# Side-chain choices in a minibinder for a bacterial diphosphatase

The target was diphosphoinositol-polyphosphate diphosphatase from Enterobacterales. Its site combined a largely hydrophobic helix near the N-terminus, a loop bearing neighbouring phenylalanines, and a more polar region rich in arginine and histidine.

Target sequence: MEIKSINDIRYLKFLFIAYFFLLIGCNSRPTDIPVPPENFYQVSEKIYRSGQPTPGEMKWLEAQGIKTIINLREYHSDSDDVKNTQLEAFQVKMNAGRITDEDIIAVLRKINSSSGPVLVHCWHGSDRTGTVIAMYRLIFENWTKEQAITELRKKEYGYHELFFPNIVQYLEEVDISVIKQQVFD

Starting binder, 90 residues: MLDDFTPEEKEQAARLATGANRQVFGTGDEAEVADQLENGQDDRDALIHNASALFSFLEDVHGDPDVVSPDDFALAQRAFEALLDALLEL

This is the structural model for those sequences.
Amino acid sequence: MEIKSINDIRYLKFLFIAYFFLLIGCNSRPTDIPVPPENFYQVSEKIYRSGQPTPGEMKWLEAQGIKTIINLREYHSDSDDVKNTQLEAFQVKMNAGRITDEDIIAVLRKINSSSGPVLVHCWHGSDRTGTVIAMYRLIFENWTKEQAITELRKKEYGYHELFFPNIVQYLEEVDISVIKQQVFD
Amino acid sequence: MLDDFTPEEKEQAARLATGANRQVFGTGDEAEVADQLENGQDDRDALIHNASALFSFLEDVHGDPDVVSPDDFALAQRAFEALLDALLEL
């Protein structure tokens, strides 16, 4: 979504209040029910993306055959959420406003070394997750930057471009050869 | 744009927004952020910058009361809403 007018800001505020604060009862939705996490999509045979899974949603993910959960959130650890599963919890703390090659390489190296399907998530599954998926397309599937940015911007994924225009800038400027060299040795 | 905030709330909102700026962007000066929150209602770039920082902070700490107190979470939320309201008036 390209945000260029006051009507776009009003729409974003409405969406933020409707989704963010309605879900912020701080007592959150029931956590033990095994259903798909919010914003859940398959990216490839190996890769899935979503928002933050609850413990019940972790059980659902395990039942789907997912083996590894990659958490991109800085302050949340999945370790308690996966404790009643056989899922591997892996964390690379990322800042949506300050994407770095080092964090991207760490996530992509983990994806590369994982033997089974992987879920990548942050809180919404939109900004940090969208960045990692875009880089996966560039590095593992040889998409063009234009193709990867087009996917990042799909409305169903919810990328917050007004707040994080740096993500598109990172994708436009990143040196693919440098990243590939470090991910693949 | 913080007309409904007490002086104590204004100080704490500035500290929270400065922490969010440092986390998200790697930089943040509390006096500058406090001035932007108090007097920056016509500064579109400052409004977006601080809103982005607080949005990322709220998103990242959501559901983890041990990381941020409920009162601080609610105050950051009020500050974020004030920034959005100011953006709507531009």
């Amino acid at each position: 979504m390209e945000i260029k007018s006051i009507n776009d800001i009003r729409y974003l505020k409405f969406l933020f209040i409707a989704y963010f604060f309605l879900l912020i009862g701080c007592n959150s939705r029931p956590t033990d029910i095994p259903v798909p996490p919010e914003n859940f999509y398959q990216v490839s045979e190996k890769i899935y993306r979503s928002g933050q899974p609850t413990p019940g949603e972790m059980k659902w993910l395990e039942a789907q055959g997912i083996k590894t959960i990659i958490n991109l959130r800085e302050y949340h650890s999945d370790s308690d959420d996966v404790k009643n599963t056989q899922l591997e919890a892996f964390q690379v703390k990322m800042n949506a406003g300050r994407i770095t090659d080092e964090d991207i390489i760490a996530v992509l190296r983990k994806i590369n070394s994982s033997s089974g399907p992987v879920l990548v998530h942050c809180w919404h599954g939109s900004d940090r997750t969208g960045t990692v998926i875009a880089m996966y397309r560039l590095i593992f599937e040889n998409w063009t930057k234009e193709q990867a940015i087009t996917e990042l911007r799909k409305k169903e994924y919810g990328y917050h471009e007004l707040f994080f225009p740096n993500i598109v800038q990172y994708l436009e400027e990143v040196d693919i050869s440098v990243i590939k060299q470090q991910v693949f040795d | 744009m913080l007309d409904d905030f007490t002086p104590e709330e204004k100080e704490q909102a500035a500290r929270l927004a400065t922490g969010a700026n440092r986390q998200v962007f790697g930089t943040g000066d509390e006096a500058e952020v406090a001035d932007q929150l108090e007097n920056g209602q016509d500064d579109r770039d400052a409004l977006i910058h601080n809103a982005s920082a607080l949005f990322s902070f709220l998103e990242d700490v959501h559901g983890d009361p041990d990381v941020v107190s409920p009162d601080d979470f609610a105050l950051a939320q009020r500050a974020f809403e004030a920034l959005l309201d100011a953006l709507l008036e531009l």

All structures and binding outcomes here were computed, and none was measured in an experiment.

At the start, binder helix 1 met the target loops around Tyr75 and Arg98. Helix 3 ran from target Phe163 towards Arg73 and His124, while helix 4 lay along the target's N-terminal helix. Each candidate carried substitutions in the binder and was compared with its parent, the best design up to that point.

## 1. Val24Tyr

On this prediction, Val24Tyr would make binding much weaker. In the parent, Val24 of helix 1 rested against target Gly97 and shared a backbone-to-backbone hydrogen bond with target Arg98. The candidate could not be placed reliably, so its contacts were unknown. A tyrosine ring may have been too bulky where the two backbones ran so close.

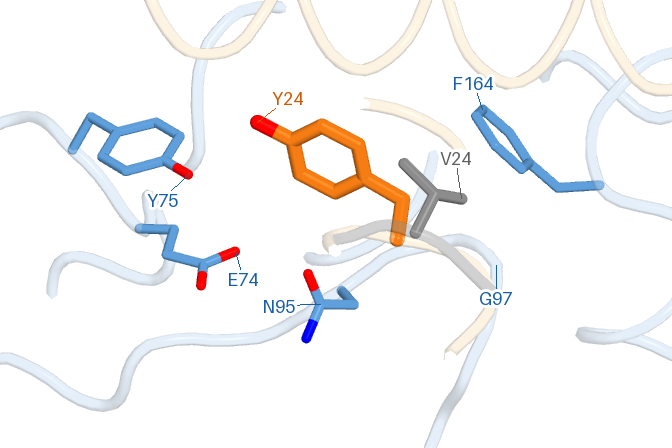
Val24Tyr laid onto the parent's pose, with the old side chain gray, the new one orange, and target residues including Tyr75, Asn95 and Gly97 blue. Only one of the repeated predictions is pictured each time, with dashes for its possible hydrogen bonds; the text goes by what most predictions agree on, which may be fewer bonds.

## 2. Arg22Pro/Asp64Pro

Predicted binding after Arg22Pro/Asp64Pro was far weaker. Arg22 in binder helix 1 had only grazed target Arg98, whereas the loop residue Asp64 had formed a salt bridge with target Arg73 and a hydrogen bond to target His76. No dependable complex emerged. Proline can disrupt a helix and cannot replace a carboxylate, but the two effects could not be separated.

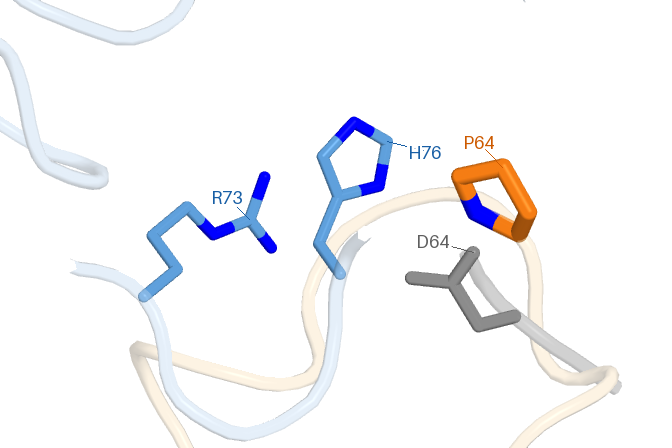
Asp64Pro beside target Arg73 and His76.

## 3. Glu59Val

The modelled complex bearing Glu59Val was likely much looser than the parent's. Glu59, on binder helix 3, had lain against target Trp123 and His124, hydrogen bonding to the latter. Although the new arrangement was uncertain, the result suggested that this polar contact was worth more than any relief of repulsion from nearby target Asp127.

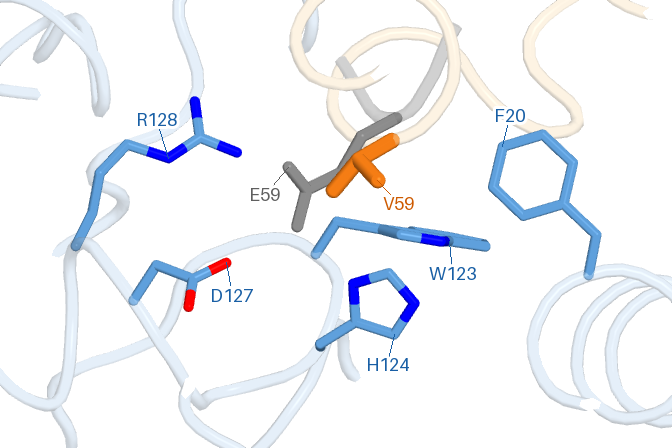
Glu59Val among target Trp123, His124, Asp127 and Arg128.

## 4. Gly26Asp/Phe80Ile

The Gly26Asp/Phe80Ile candidate was predicted to bind the target far worse. Gly26, in a binder loop, had brushed target Arg98, and Phe80 on helix 4 had nestled against target Phe16 and Phe163. With no trustworthy structure for the candidate, the cost could have come from lost loop flexibility, lost aromatic packing, or both.

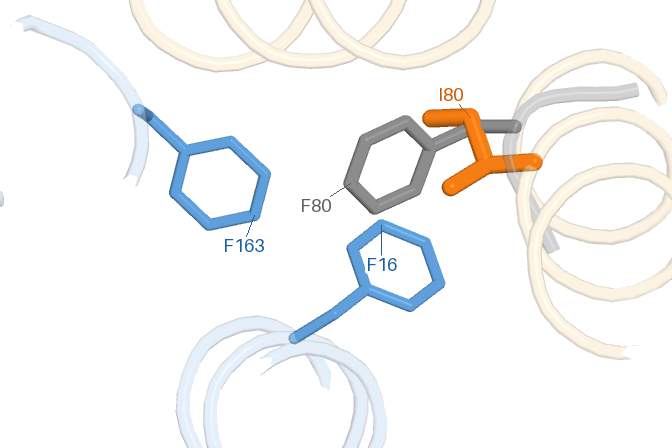
Phe80Ile next to target Phe16 and Phe163.

## 5. Phe55Ile/Asp64Trp

Phe55Ile/Asp64Trp strongly disfavored binding in the calculation. Phe55 on binder helix 3 had sat among target Phe16, His160, Phe163 and Phe164, while binder Asp64 had engaged target Arg73 and His76. The candidate found no convincing placement. Isoleucine has less reach than phenylalanine and tryptophan lacks aspartate's charge, so either could have contributed. The starting design remained the parent.

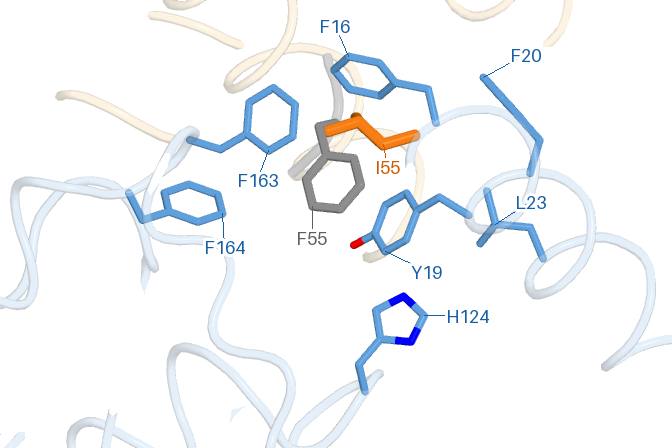
Phe55Ile with target Phe16, His124, Phe163 and Phe164.

## 6. Phe80Tyr

Under Phe80Tyr, predicted affinity moved upward. The ring on binder helix 4 kept its contacts with target Phe16 and Phe163, and now also touched target Leu12 and hydrogen bonded to its backbone. Elsewhere, binder Phe55 reached target Leu12 and Leu15, and binder His62 reached target Tyr19. The hydroxyl apparently added a polar anchor without sacrificing aromatic packing. This candidate became the parent.

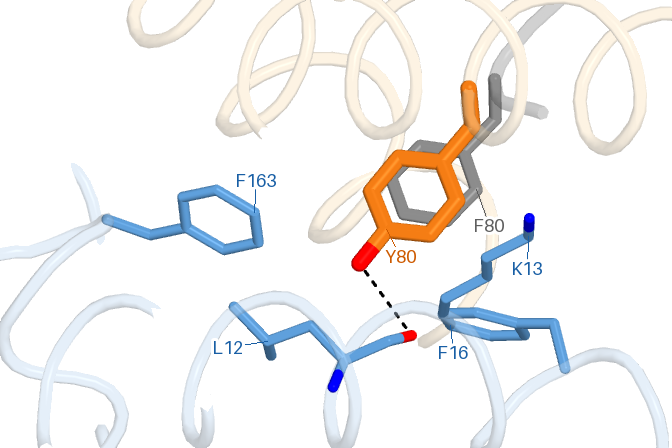
Phe80Tyr with target Leu12, Lys13, Phe16 and Phe163.

## 7. Gly26Asp

By this prediction, Gly26Asp alone would weaken binding greatly. The loop glycine had lightly touched target Arg98, but aspartate found no lasting partner. Binder Gln23 lost its packing with target Tyr75 and its backbone hydrogen bond to Arg98, and binder Ser52 lost its bond to the target Phe163 backbone, although binder Ile48 gained contact with target Leu162.

Glycine may have allowed a loop shape that positioned its neighbours. This substitution could therefore have accounted for candidate 4, leaving the effect of Phe80Ile unresolved.

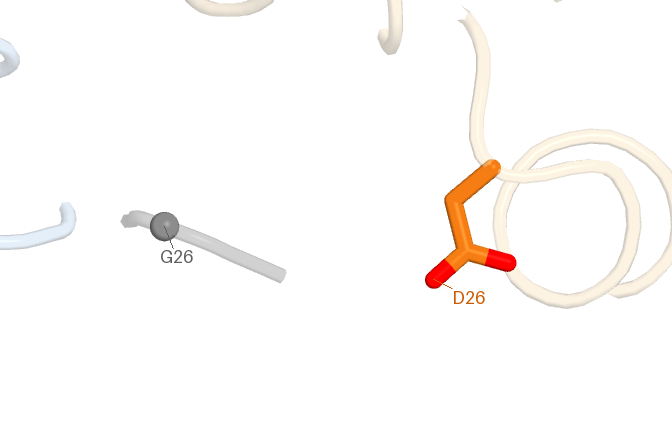
Gly26Asp, with the parent laid onto the new pose and no target residue near enough to draw.

## 8. Ser52Ala

Computed binding after Ser52Ala was much stronger. Serine on binder helix 3 had touched target Phe163 and hydrogen bonded to its backbone. Alanine gave up that bond and fitted against both target Phe163 and Phe164. Binder Ser56 lost contact with target Phe164, and binder Asp60 no longer sat close to the like charge of target Glu74. A small nonpolar group probably suited these rings better than a hydroxyl, which is costly to remove from water. Ser52Ala was carried forward alongside Phe80Tyr.

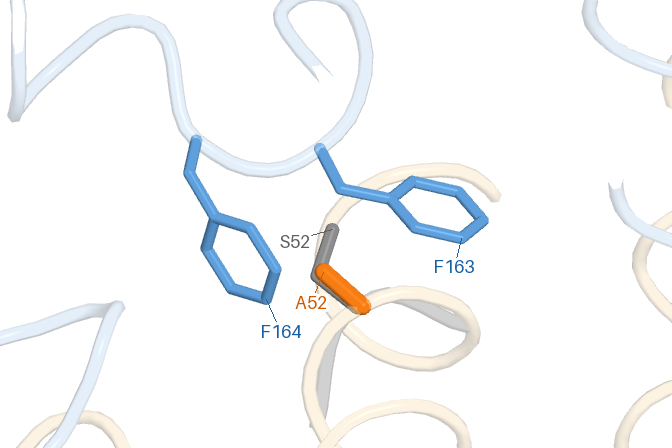
Ser52Ala facing target Phe163 and Phe164.

## 9. Ala52Tyr

The complex bearing Ala52Tyr was expected to be far looser than the parent's. Alanine's methyl group had already reached target Phe163 and Phe164, and with tyrosine no reliable binding geometry was found. Aromatic rings often pack well together, but this spot probably had no room for another.

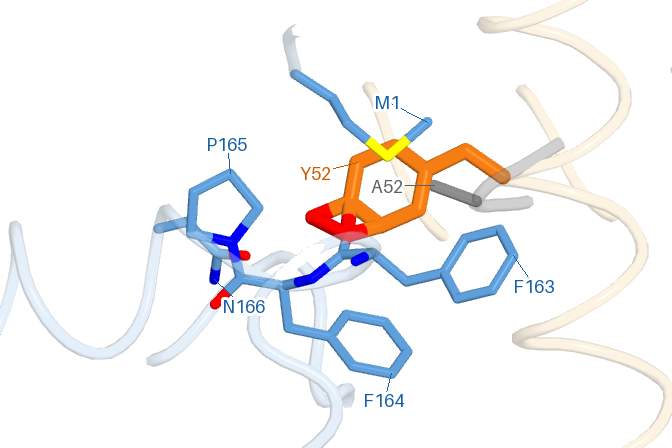
Ala52Tyr near target Phe163, Phe164, Pro165 and Asn166.

## 10. Phe55Met

As for Phe55Met, it was predicted to bind about as well as the parent, which was retained. Methionine kept phenylalanine's contacts with target Phe16, His160 and Phe163, but not those with Leu12, Leu15, His124 or Phe164. Binder Val24 and Phe25 now met target Phe164 and binder Arg44 met target Ile3, while binder Leu84 left target Ile9. A long, flexible hydrophobic chain seemed an adequate replacement, perhaps helped by these adjustments.

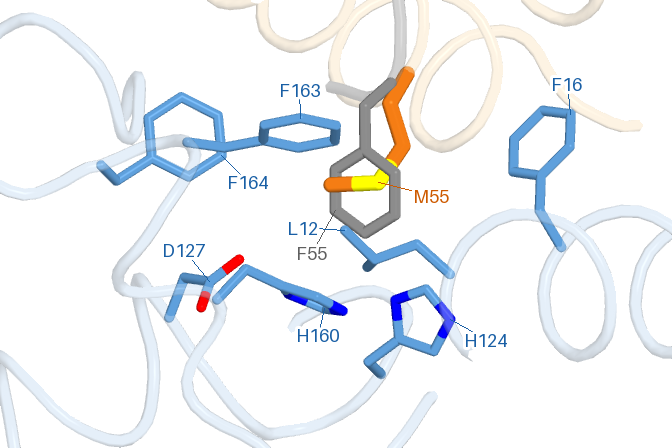
Phe55Met among target Leu12, Phe16, His160, Phe163 and Phe164.

## 11. Val67Ile

Val67Ile had an essentially neutral influence on predicted binding and was not kept. In this binder loop, valine and isoleucine both leaned on target Tyr75. The extra carbon found no new partner, consistent with a contact that either branched hydrophobic residue could supply.

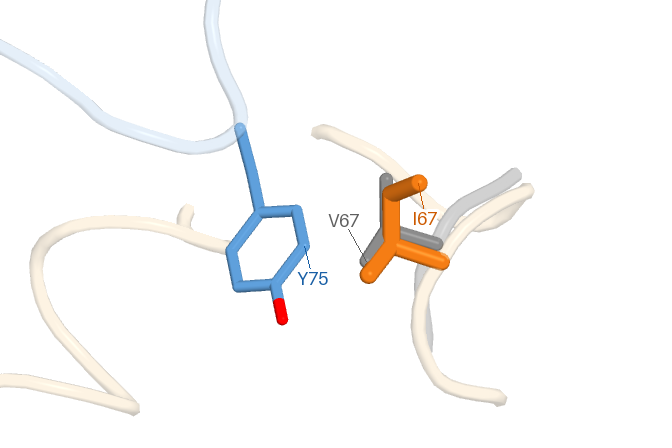
Val67Ile beside target Tyr75.

## 12. Glu59Leu

Under Glu59Leu, computed affinity moved sharply downward. Leucine preserved contact with target Trp123 and His124 and the backbone hydrogen bond to Arg73, and added target Phe20 and Leu23. However, the hydrogen bond to His124 disappeared and the binder shifted. Its Gln23 lost a backbone bond to target Arg98, and its Phe55 parted from target Leu12 and Phe164. As with valine, hydrophobic surface apparently could not replace glutamate's polar interaction.

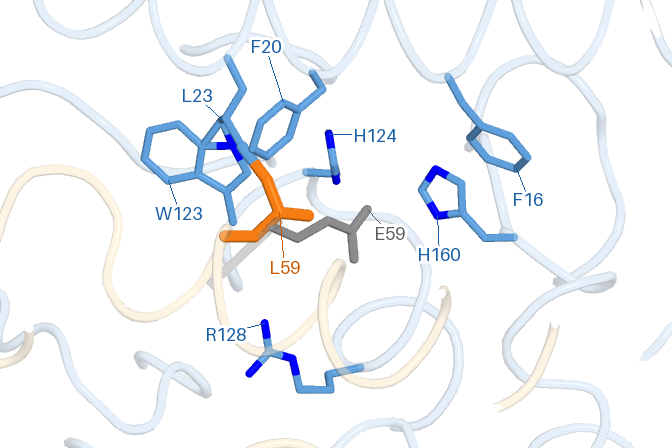
Glu59Leu with target Phe20, Leu23, Trp123, His124 and Arg128.

## 13. Asp60Arg/Leu87Phe

On this prediction, Asp60Arg/Leu87Phe would make binding far weaker. Asp60 on binder helix 3 had formed salt bridges with target Arg73 and Arg128 and a hydrogen bond to the Glu74 backbone. Leu87 on helix 4 had only skimmed target Ile9. The candidate's placement was unresolved. Putting a positive charge beside the arginines was the more plausible cause, though neither substitution was tested alone.

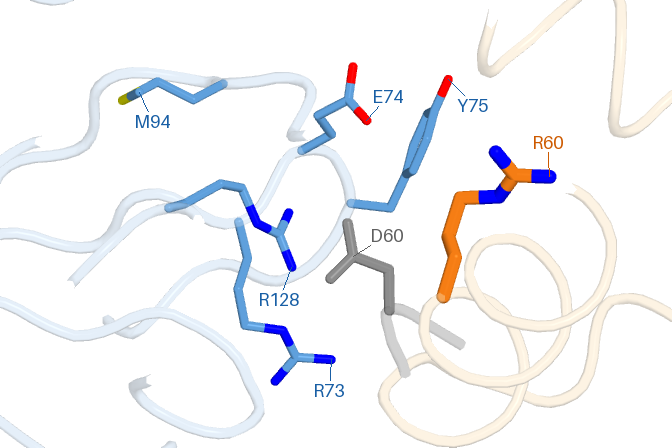
Asp60Arg near target Arg73, Glu74, Tyr75 and Arg128.

## 14. Gly19Arg/His62Gln

Modelled binding after Gly19Arg/His62Gln was stronger. Gly19 in binder helix 1 had made no persistent contact, and arginine only just reached target Tyr75. In the binder loop, Gln62 reproduced histidine's packing with target Tyr19 and Trp123 and its backbone hydrogen bond to Arg73. Binder Gln23 gained a hydrogen bond to target Asn95, while binder Phe55 and Asp60 lost contact with target Phe164 and Tyr75, respectively.

These small changes did not clearly explain the gain. Replacing glycine may have steadied the helix, but neither substitution could be credited alone. Both passed into the new parent.

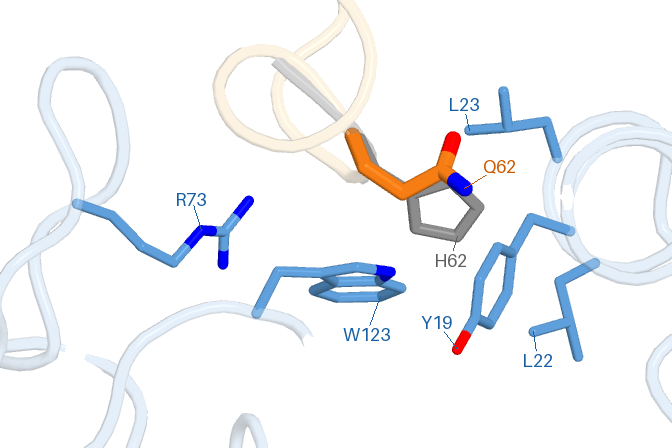
His62Gln with target Tyr19, Leu23, Arg73 and Trp123.

## 15. Phe55Gln

The predicted complex with Phe55Gln was likely looser than the parent's. Phenylalanine had contacted target Leu12, Leu15, Phe16, His124, His160 and Phe163, of which glutamine kept only Phe163. Binder Tyr80 also lost its hydrogen bond to target Leu12, and new contacts elsewhere, such as binder Ile48 with target Phe163, did not compensate. Since the similarly sized methionine had been tolerated, glutamine's polarity was the probable difficulty.

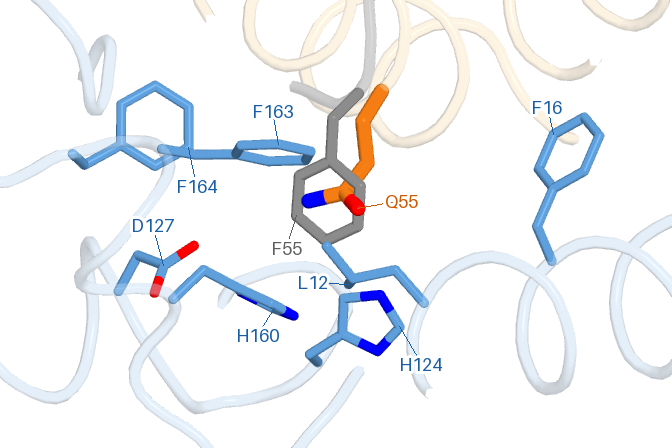
Phe55Gln among target Leu12, Phe16, His124, His160 and Phe163.

## 16. Asp64Glu

The Asp64Glu candidate was computed to bind about the same, and the parent stayed. In this binder loop, aspartate had both rested against target His76 and hydrogen bonded to it. Glutamate kept just the hydrogen bond, suggesting that the position could accommodate a carboxylate on a longer arm.

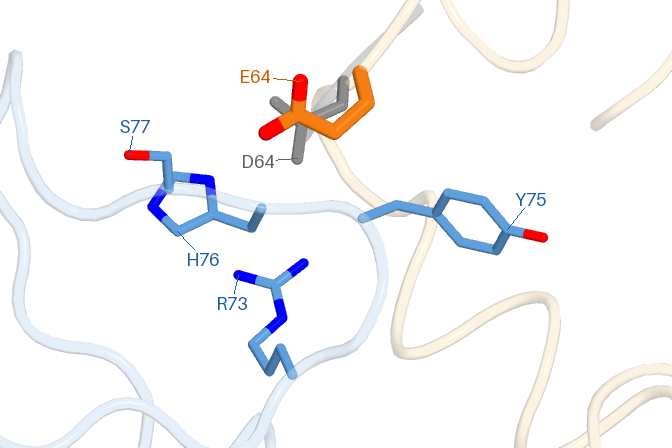
Asp64Glu near target Arg73, Tyr75, His76 and Ser77.

## 17. Ala52Phe

Ala52Phe on binder helix 3 heavily disfavored predicted binding. Where alanine had tucked against target Phe163 and Phe164, phenylalanine yielded no credible complex. Because it lacks tyrosine's hydroxyl yet also fared badly, ring bulk was the likelier problem in both cases.

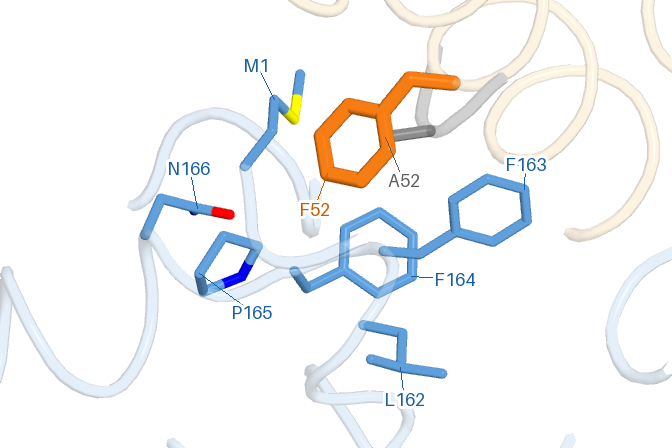
Ala52Phe with target Leu162, Phe163, Phe164 and Pro165.

## 18. Ala52Leu

Under Ala52Leu, expected affinity fell steeply. The candidate could not be positioned with any certainty, so what replaced alanine's contacts with target Phe163 and Phe164 was unknown. Leucine is hydrophobic without being aromatic, which pointed to a general limit on size. Alanine was retained.

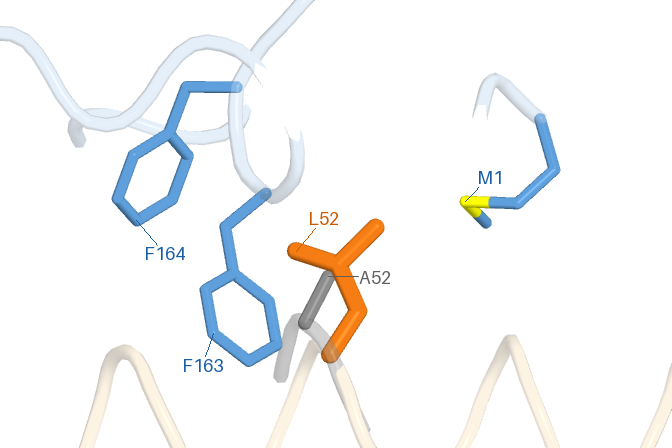
Ala52Leu near target Met1, Phe163 and Phe164.

## The best design and what the target favored

The best design was candidate 14, which carried Gly19Arg/Ser52Ala/His62Gln/Phe80Tyr relative to the start. It was predicted to bind far better than the starting design, and its interface was modelled with confidence.

Final sequence: MLDDFTPEEKEQAARLATRANRQVFGTGDEAEVADQLENGQDDRDALIHNAAALFSFLEDVQGDPDVVSPDDFALAQRAYEALLDALLEL

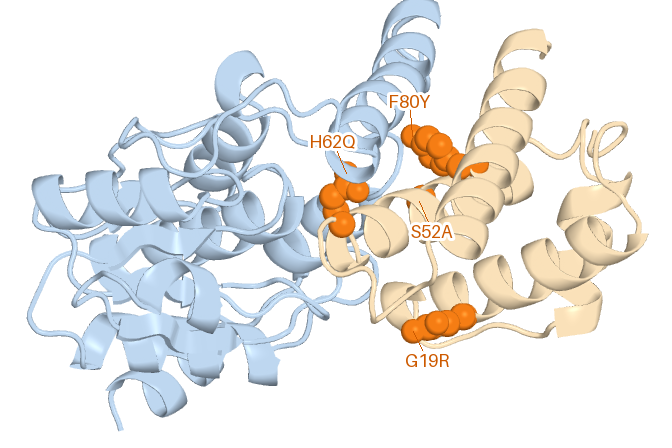
The whole final complex, with the target pale blue, the binder pale orange, and side chains that differ from the start as orange spheres.

On the hydrophobic side of the site, the predictions favored a small nonpolar residue, alanine, at binder position 52 against target Phe163 and Phe164, and a large one, phenylalanine or methionine, at position 55. At binder position 80 they favored tyrosine, which combined ring packing with a hydrogen bond to the target Leu12 backbone.

On the polar side, they favored keeping binder Glu59, which in the final complex hydrogen bonded to target His124 and formed a salt bridge with target Arg128. Binder Asp60 probably mattered too, given its salt bridges with target Arg73 and Arg128. Binder Val24 and Gly26 were best left in place beside target Gly97 and Arg98. Binder position 64 accepted either acidic residue and position 67 valine or isoleucine, while Arg19 and Gln62 were supported only as a pair.

The predictions argued against bulk at binder position 52, tyrosine at 24, aspartate at 26, a polar amide at 55, hydrophobic replacements at 59 and, less certainly, a positive charge at 60.